# Side-chain swaps in a minibinder against a bacterial flavodoxin-like protein

The site on this bacterial flavodoxin-like domain-containing protein posed a mixed chemical problem. A binder had to cover a greasy helical patch, accommodate a neighboring cluster of arginines, and fit against loops offering both nonpolar side chains and polar backbone groups.

Target sequence: MNVLIAYYSNEGSTAKVAEGLAQATGGTIRQLVDKRTAGPGSIVAALLGLGTRLVGPDYDVSGRDVVVLITPVWAGSPTPAINTFIARAPLRDKRVFFVSVGISPTNPRAIARLERRLKGRGALVVGHQEVLGRRPKMSDPAKGKESQGPTQPDLTDEQLVASGTALAGTLETALASLVNEAWS

Starting binder sequence: MSKEEYEKQSKRLEKIIAKADYLESLLIAKGIEGFTDEELKALIDMILDAVDSFLNYPEVMGVI

Backbone model:
């Protein structure tokens, strides 16, 4: 199986998930690098479904059996780097599996947007998975013990890699379901 | 941040997201080319002002 793993990561959670999946599948990592440092303008772009300028992008998906897209979820939205990849890559009739990495266990708004945008590009969406990422650090580090965000403890790098490794089984199941439907 | 403050800021974010969803739907329906540069800037600025109030709450926005 020739797997391409295209991802954007700001603080590293998504990069660790991508690493785990690459280890389990032998897949090729393609990191999307946003020219802009994450900030208020990046959040607005995410909320409005807009893209960004990428540094040295590679949109070639030829010869790949499946493209896996892995994105953080920002304010319920996919990230602008992922939006640009979806808009620019030749995804017509390409199998795509997508992954959200967020601080909530479910990300329905982001999932709906990813599915809509991918289908609008003619992609064959084979499935998706939502995974937890590491909590962002507090805006005031002097108050670290006072953080009350979602009640999950900070995930380790090893746990994030393991989440990525587990995605290989989910991906295999999704692709196997397509084969079974074709034989029906 | 306390649980109460987190819930308060999460509700504020939900309202911003609802506004952003409406503005996104306008962008989809009309196309970006259907807006003047002034109109696009005004849409962005409306959301940007709201997002700036959340710079102190990255744990609510999930910027990871």
């Amino acid at each position: 199986m020739n797997v391409l793993i295209a991802y954007y990561s700001n603080e590293g959670s998504t990069a660790k998930v991508a690493e785990g999946l690459a280890q389990a599948t032998g897949g090729t990592i393609r990191q999307l690098v946003d020219k802009r440092t994450a900030g208020p303008g990046s959040i607005v772009a995410a909320l409005l479904g807009l893209g960004t300028r990428l540094v040295g992008p590679d949109y070639d998906v030829s010869g790949r059996d499946v493209v896996v897209l892995i994105t953080p979820v920002w304010a319920g939205s996919p990230t602008p780097a992922i939006n640009t990849f979806i808009a620019r890559a030749p995804l017509r009739d390409k199998r795509v599996f997508f992954v959200s990495v967020g601080i909530s266990p479910t990300n329905p708004r982001a999932i709906a947007r990813l599915e809509r945008r991918l289908k609008g590009r003619g992609a064959l969406v084979v499935g998706h998975q939502e995974v937890l990422g590491r909590r962002p650090k507090m805006s005031d580090p002097a108050k670290g013990k006072e953080s009350q965000g979602p009640t999950q403890p900070d995930l380790t790098d090893e746990q994030l890699v393991a989440s990525g490794t587990a995605l290989a089984g989910t991906l295999e199941t999704a692709l196997a379901s397509l084969v079974n439907e074709a034989w029906s | 941040m306390s649980k109460e403050e987190y819930e308060k800021q999460s509700k504020r974010l939900e309202k911003i997201i609802a506004k952003a969803d409406y503005l996104e739907s306008l962008l989809i329906a009309k196309g970006i080319e259907g807006f003047t540069d002034e109109e696009l800037k005004a849409l962005i600025d409306m959301i940007l002002d709201a997002v700036d109030s959340f710079l102190n709450y990255p744990e609510v926005m999930g910027v990871i």

The 64-residue binder met the site with two helices and a C-terminal loop. Each mutant was made from the baseline, meaning the best design up to that point, and compared with it. All structures and effects on binding described here came from computational prediction, with nothing measured at the bench.

## F54Y

Relative to the starting design, F54Y made the protein a far better predicted binder. On binder helix 2, F54 had lacked a steady partner, whereas Y54 lay against target G39, P40 and I43. Binder L43 and M46 also reached target L48, and binder I17 met target A75, while binder L48 and V51 lost some packing. The added hydroxyl showed no hydrogen bond, so it may have acted by changing how the ring and helix were seated. This mutant became the baseline.

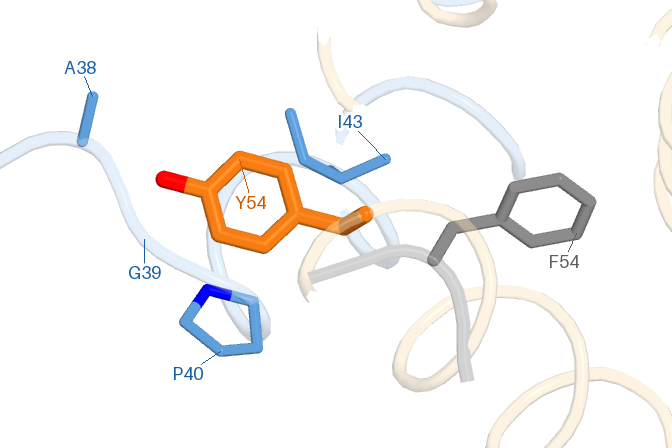
F54Y beside target G39, P40 and I43, with the old side chain gray, the new one orange and target residues blue. Throughout, dashed lines are the polar contacts of just the one model drawn; the description keeps to bonds found in a majority of the models.

## S2Y and Y54R

All told, the S2Y/Y54R mutant was predicted to bind much more weakly. Near the binder's N-terminus, Y2 found target M138 and G149, but R54 held only target P40, and the binder's tail lost contact with target W74 and V101. A flexible, charged arginine was probably a poor substitute for a ring on this nonpolar patch, although neither swap was tested alone.

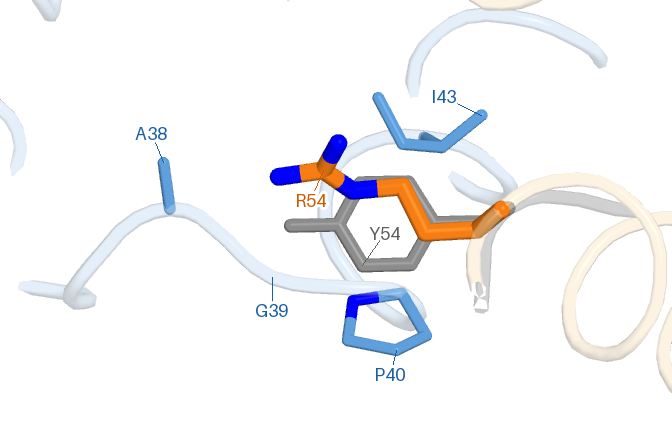
Y54R with target A38, G39, P40 and I43.

## Y54Q and I64L

The consequence of Y54Q with I64L was a large loss in modelled binding. Binder Q54 kept target P40 and I43 but not G39. At the binder's C-terminus, L64 retained the backbone hydrogen bond to target W74 but left target P136. Removal of the ring, altered branching at the terminus, or both could have loosened the fit.

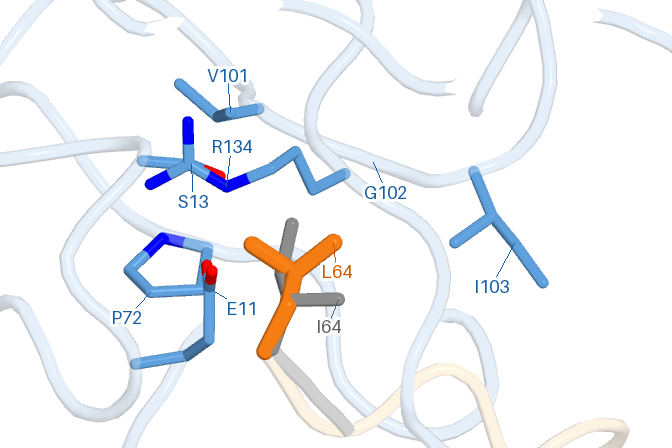
I64L among target P72, V101, G102, I103 and R134.

## A50L and I64V

For the binder carrying A50L and I64V, predicted association was strongly disfavored relative to the baseline. On helix 2, A50 had only grazed target V44 and L47, while L50 pressed against both and against target I43. The shorter V64 kept target P136 but lost V101, G102 and the hydrogen bond to W74. Crowding under the helix and underfilling at the tail were both plausible causes.

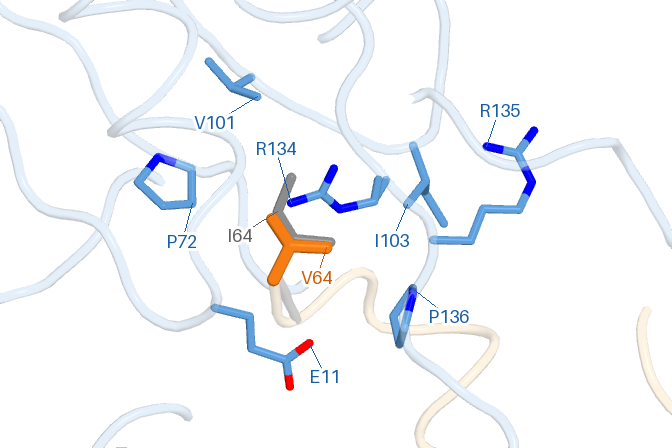
I64V near target P72, V101, I103 and P136.

## E24I and E59D

In the model, E24I with E59D appeared to leave the binder worse at binding. On helix 1, E24 had formed salt bridges with target R113, R116 and R117; isoleucine preserved only the packing against target L48. Binder loop position 59 stayed at the fringe of the interface, making the lost charge pairing the likelier explanation.

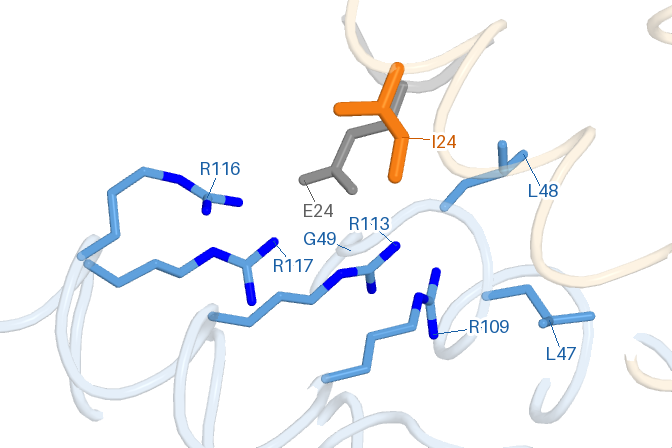
E24I with target L48, R113, R116 and R117.

## I17Q and M61F

Versus the baseline, I17Q with M61F was predicted to bind better. On helix 1, Q17 exchanged nonpolar contact with target A75 for a hydrogen bond to its backbone and stayed against target R109. In the binder's tail, F61 kept methionine's contact with target I43 and its backbone hydrogen bond to target A75, while adding packing on A75. Either change could have helped secure this target loop. Both swaps joined F54Y in the baseline.

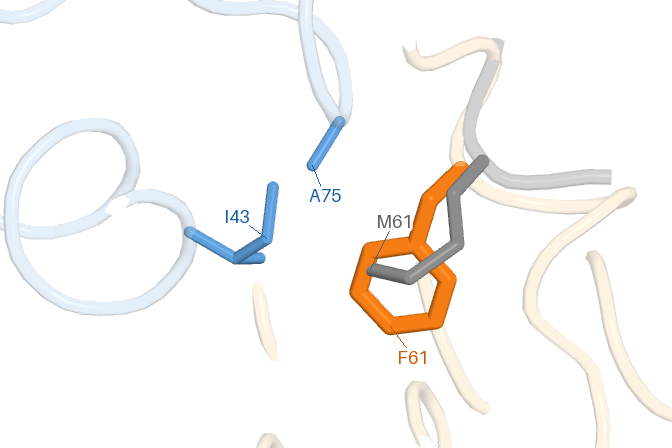
M61F next to target I43 and A75.

## M46R

Relative to the new baseline, M46R made the design a far poorer predicted binder. M46 on helix 2 had rested on target L48, whereas arginine found no lasting partner. This single swap suggested that the target's leucine needed a nonpolar neighbor here, since it offered nothing to offset burying a charge.

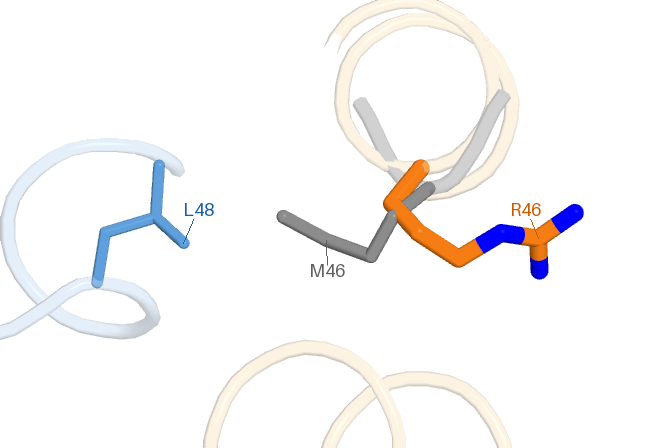
M46R alongside target L48.

## L13Y and D21E

Overall, the L13Y/D21E mutant was computed to bind more weakly. On helix 1, Y13 touched target A75 as leucine had, but E21 paired only with target R109, where aspartate had also bridged to R113. Binder F61 also lost its packing on target A75. The longer acid may have fitted the arginine pair less well, or the bulkier tyrosine may have disturbed the nearby tail.

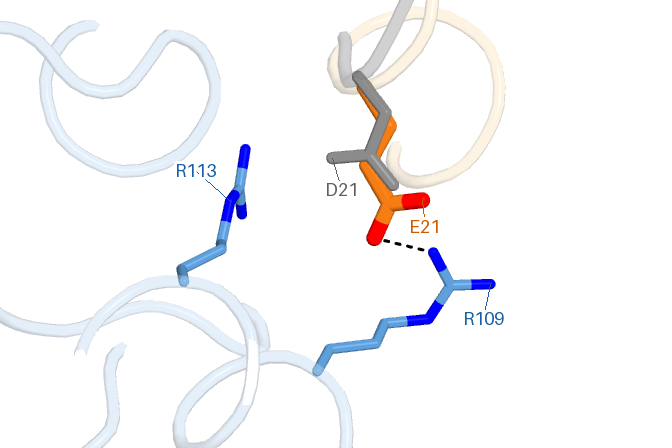
D21E with target R109 and R113.

## Y22R and F61M

Y22R with F61M made essentially no difference to predicted complex formation. Position 22 on helix 1 had no steady target contact with either side chain. The restored M61 gave up target I43 but kept both packing and the backbone hydrogen bond with target A75. This hinted that the earlier gain had not required phenylalanine, though Y22R complicated the comparison. The baseline stood.

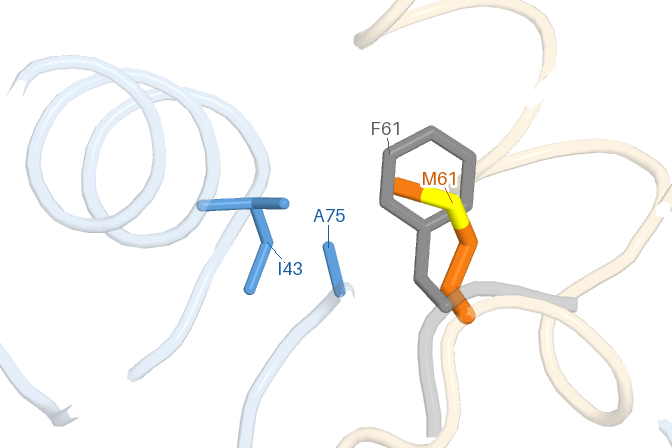
F61M beside target I43 and A75.

## E59P

With E59P, the binder's expected association was on par with the baseline, and the swap was not kept. Glutamate had brushed target I103 and M138; proline brushed target I103, P136 and K137. This peripheral loop position apparently needed neither a charge nor a flexible backbone.

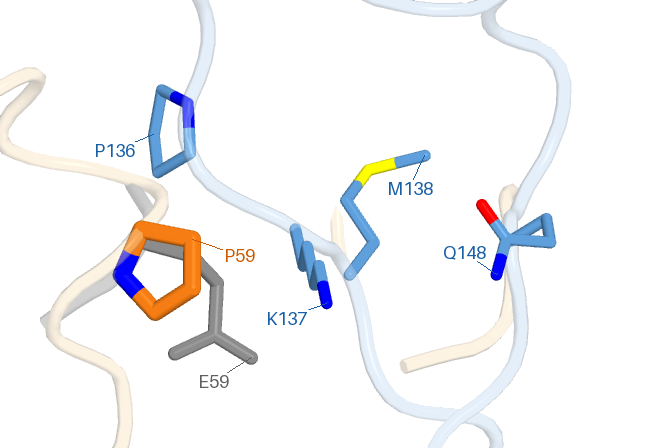
E59P near target P136, K137 and M138.

## K3I and L23R

In the model, K3I with L23R left the binder far worse at engaging the target. Both lay on helix 1, where position 3 made no steady contact before or after, and R23 lost leucine's faint touch on target L48. The binder also shifted on the target. A new charge near the greasy patch might have contributed, but these sparse contacts did not explain so large a loss.

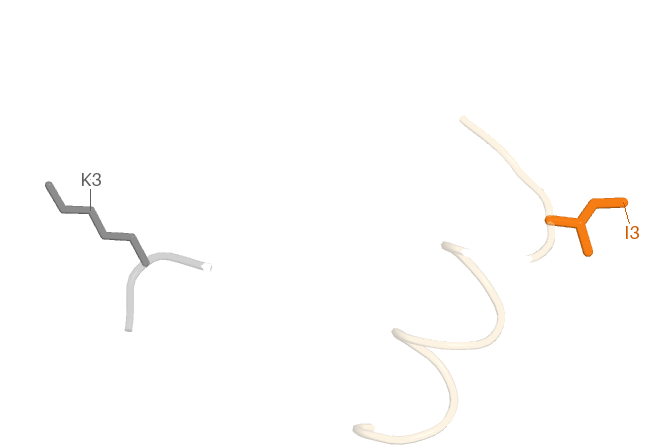
K3I, with the old binder overlaid on the new pose and no target residue near enough to draw.

## G62L

Compared with the baseline, G62L was predicted to bind about equally well. Glycine in the binder's tail had skimmed target V73, W74 and I103. Leucine settled onto target I103, as did binder I64, but contacts from binder I16 to target L47 and from binder I64 to target G133 disappeared. Gains and losses may have cancelled, and glycine stayed.

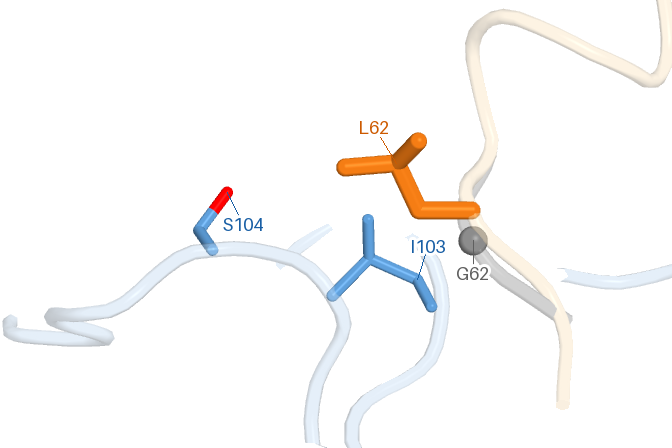
G62L with target I103 and S104.

## Y6Q and V51M

Y6Q with V51M gave a predicted binder equivalent to the baseline. On helix 1, Q6 dropped tyrosine's marginal contact with target I103. On helix 2, M51 kept valine's contact with target P40 and extended to V44. There seemed to be room for a longer nonpolar chain but no evident reward, and neither swap was retained.

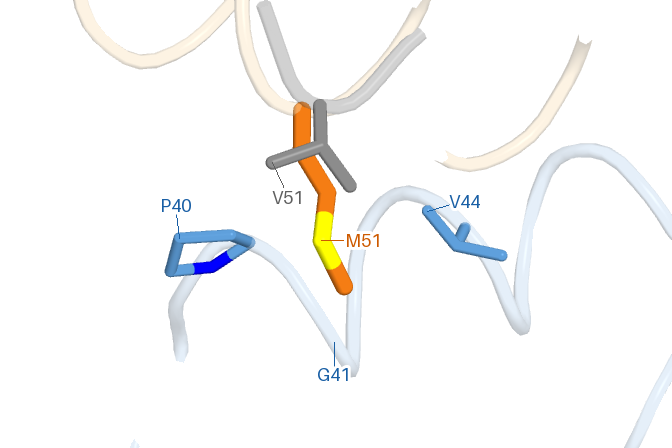
V51M beside target P40, G41 and V44.

## Y6Q and F61V

On balance, the Y6Q/F61V mutant bound no differently in the prediction and was set aside. Q6 again lacked a steady partner, V61 lost target I43, and binder L43 came away from target L48. Valine still lay against target A75 and made the backbone hydrogen bond. That bond needs no particular side chain, which may explain the tolerance at position 61.

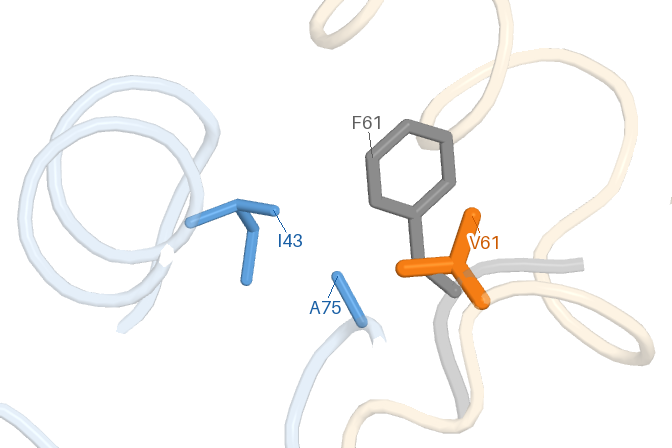
F61V with target I43 and A75.

## Q17R and E59P

Combining Q17R with E59P had no appreciable consequence for computed binding, so the baseline was unchanged. Binder R17 lost the hydrogen bond to target A75 and lay against target R109 despite their like charges, while binder P59 remained peripheral. The contacts did not explain this tolerance, which cautioned against treating glutamine's hydrogen bond as essential.

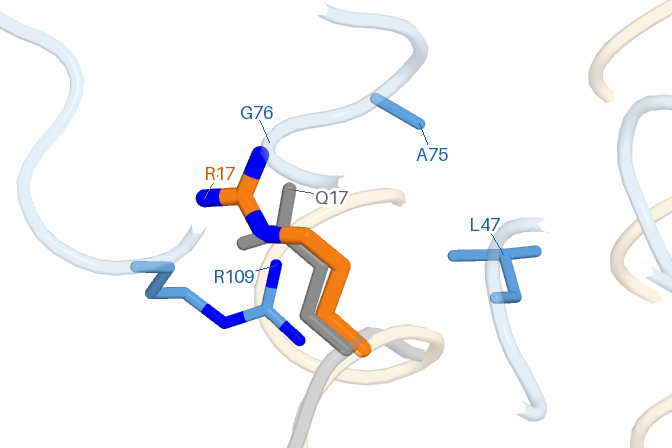
Q17R among target L47, A75, G76 and R109.

## L55E

For the L55E mutant, modelled association was level with the baseline. On helix 2, glutamate leaned on target P40 as leucine had, and binder D21 added packing against target R113. Glutamate's methylene groups may have supplied the contact while its charge stayed in water. Leucine was retained.

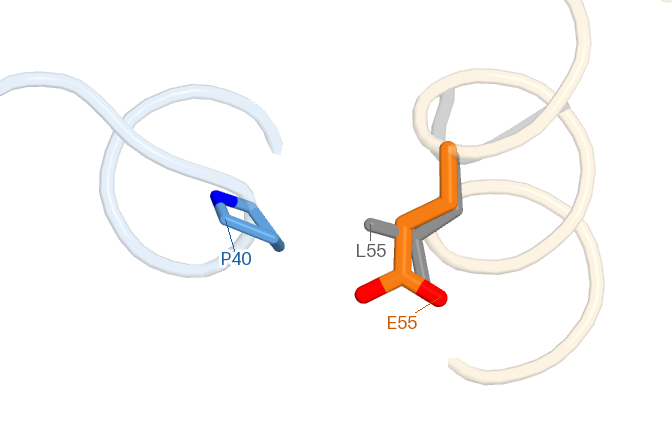
L55E next to target P40.

## V63I

In the model, V63I appeared to leave binding neither better nor worse, and it was not carried forward. Both side chains at this tail position nestled against target I43 and W74. Valine apparently covered that surface well enough that an extra carbon added little.

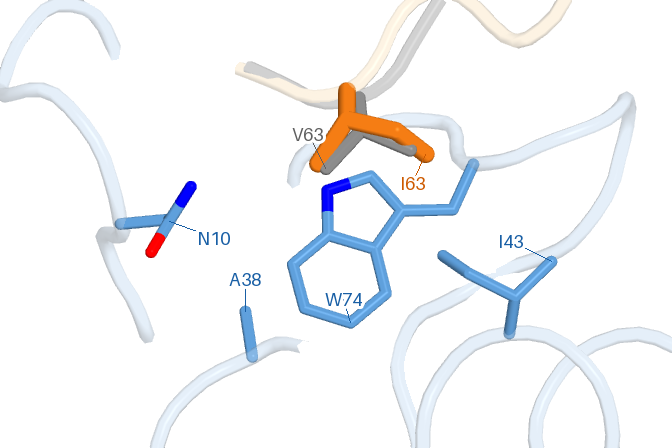
V63I with target N10, A38, I43 and W74.

## A20F and A50L

Versus the baseline, A20F with A50L was predicted to bind far worse. On helix 1, F20 reached target L48 as well as alanine's partner, L47, while binder L50 again pressed on target I43, V44 and L47. Meanwhile, binder I16 lost target L47, and binder M46 lost target L48. The added bulk probably displaced existing packing, though the blame could not be assigned to either swap.

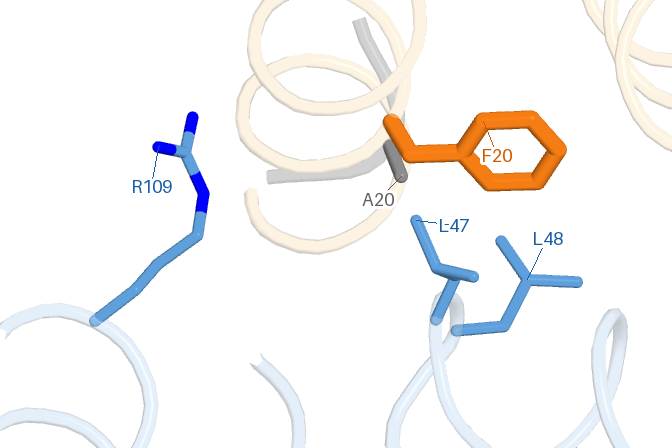
A20F beside target L47, L48 and R109.

## The design with I17Q, F54Y and M61F

The best design overall carried I17Q, F54Y and M61F. It was predicted to bind far better than the starting design, and its interface was modelled with confidence.

Final binder sequence: MSKEEYEKQSKRLEKIQAKADYLESLLIAKGIEGFTDEELKALIDMILDAVDSYLNYPEVFGVI

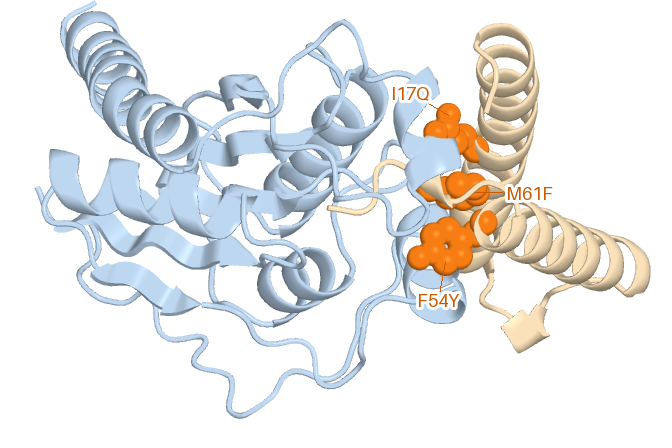
The whole final complex, with the target pale blue, the binder pale orange and the I17Q, F54Y and M61F side chains as orange spheres.

## What the predictions favored

Over the target's helical patch, the predictions favored close nonpolar packing. Tyrosine at binder position 54, covering target G39, P40 and I43, gave the only gain traced to a single swap. Binder I16, A20, L43, M46 and I47 covered target V44, L47 and L48. Beside that patch, the preferred designs offered acids, D21 and E24, to the target's arginines.

Along the target's loops, they favored backbone hydrogen bonds from binder position 61 to target A75 and from position 64 to target W74, with valine or isoleucine at binder position 63 and isoleucine at 64. Binder Q17 and F61 helped as a pair, though each could be replaced in other mutants. Binder positions 51, 55, 59 and 62 tolerated the swaps tried.

The clearest thing to avoid was arginine at binder position 46. With less certainty, because the swaps came in pairs, the predictions also argued against replacing binder Y54 or I64, enlarging A20 or A50, lengthening D21, removing the charge of E24, or putting arginine at position 23.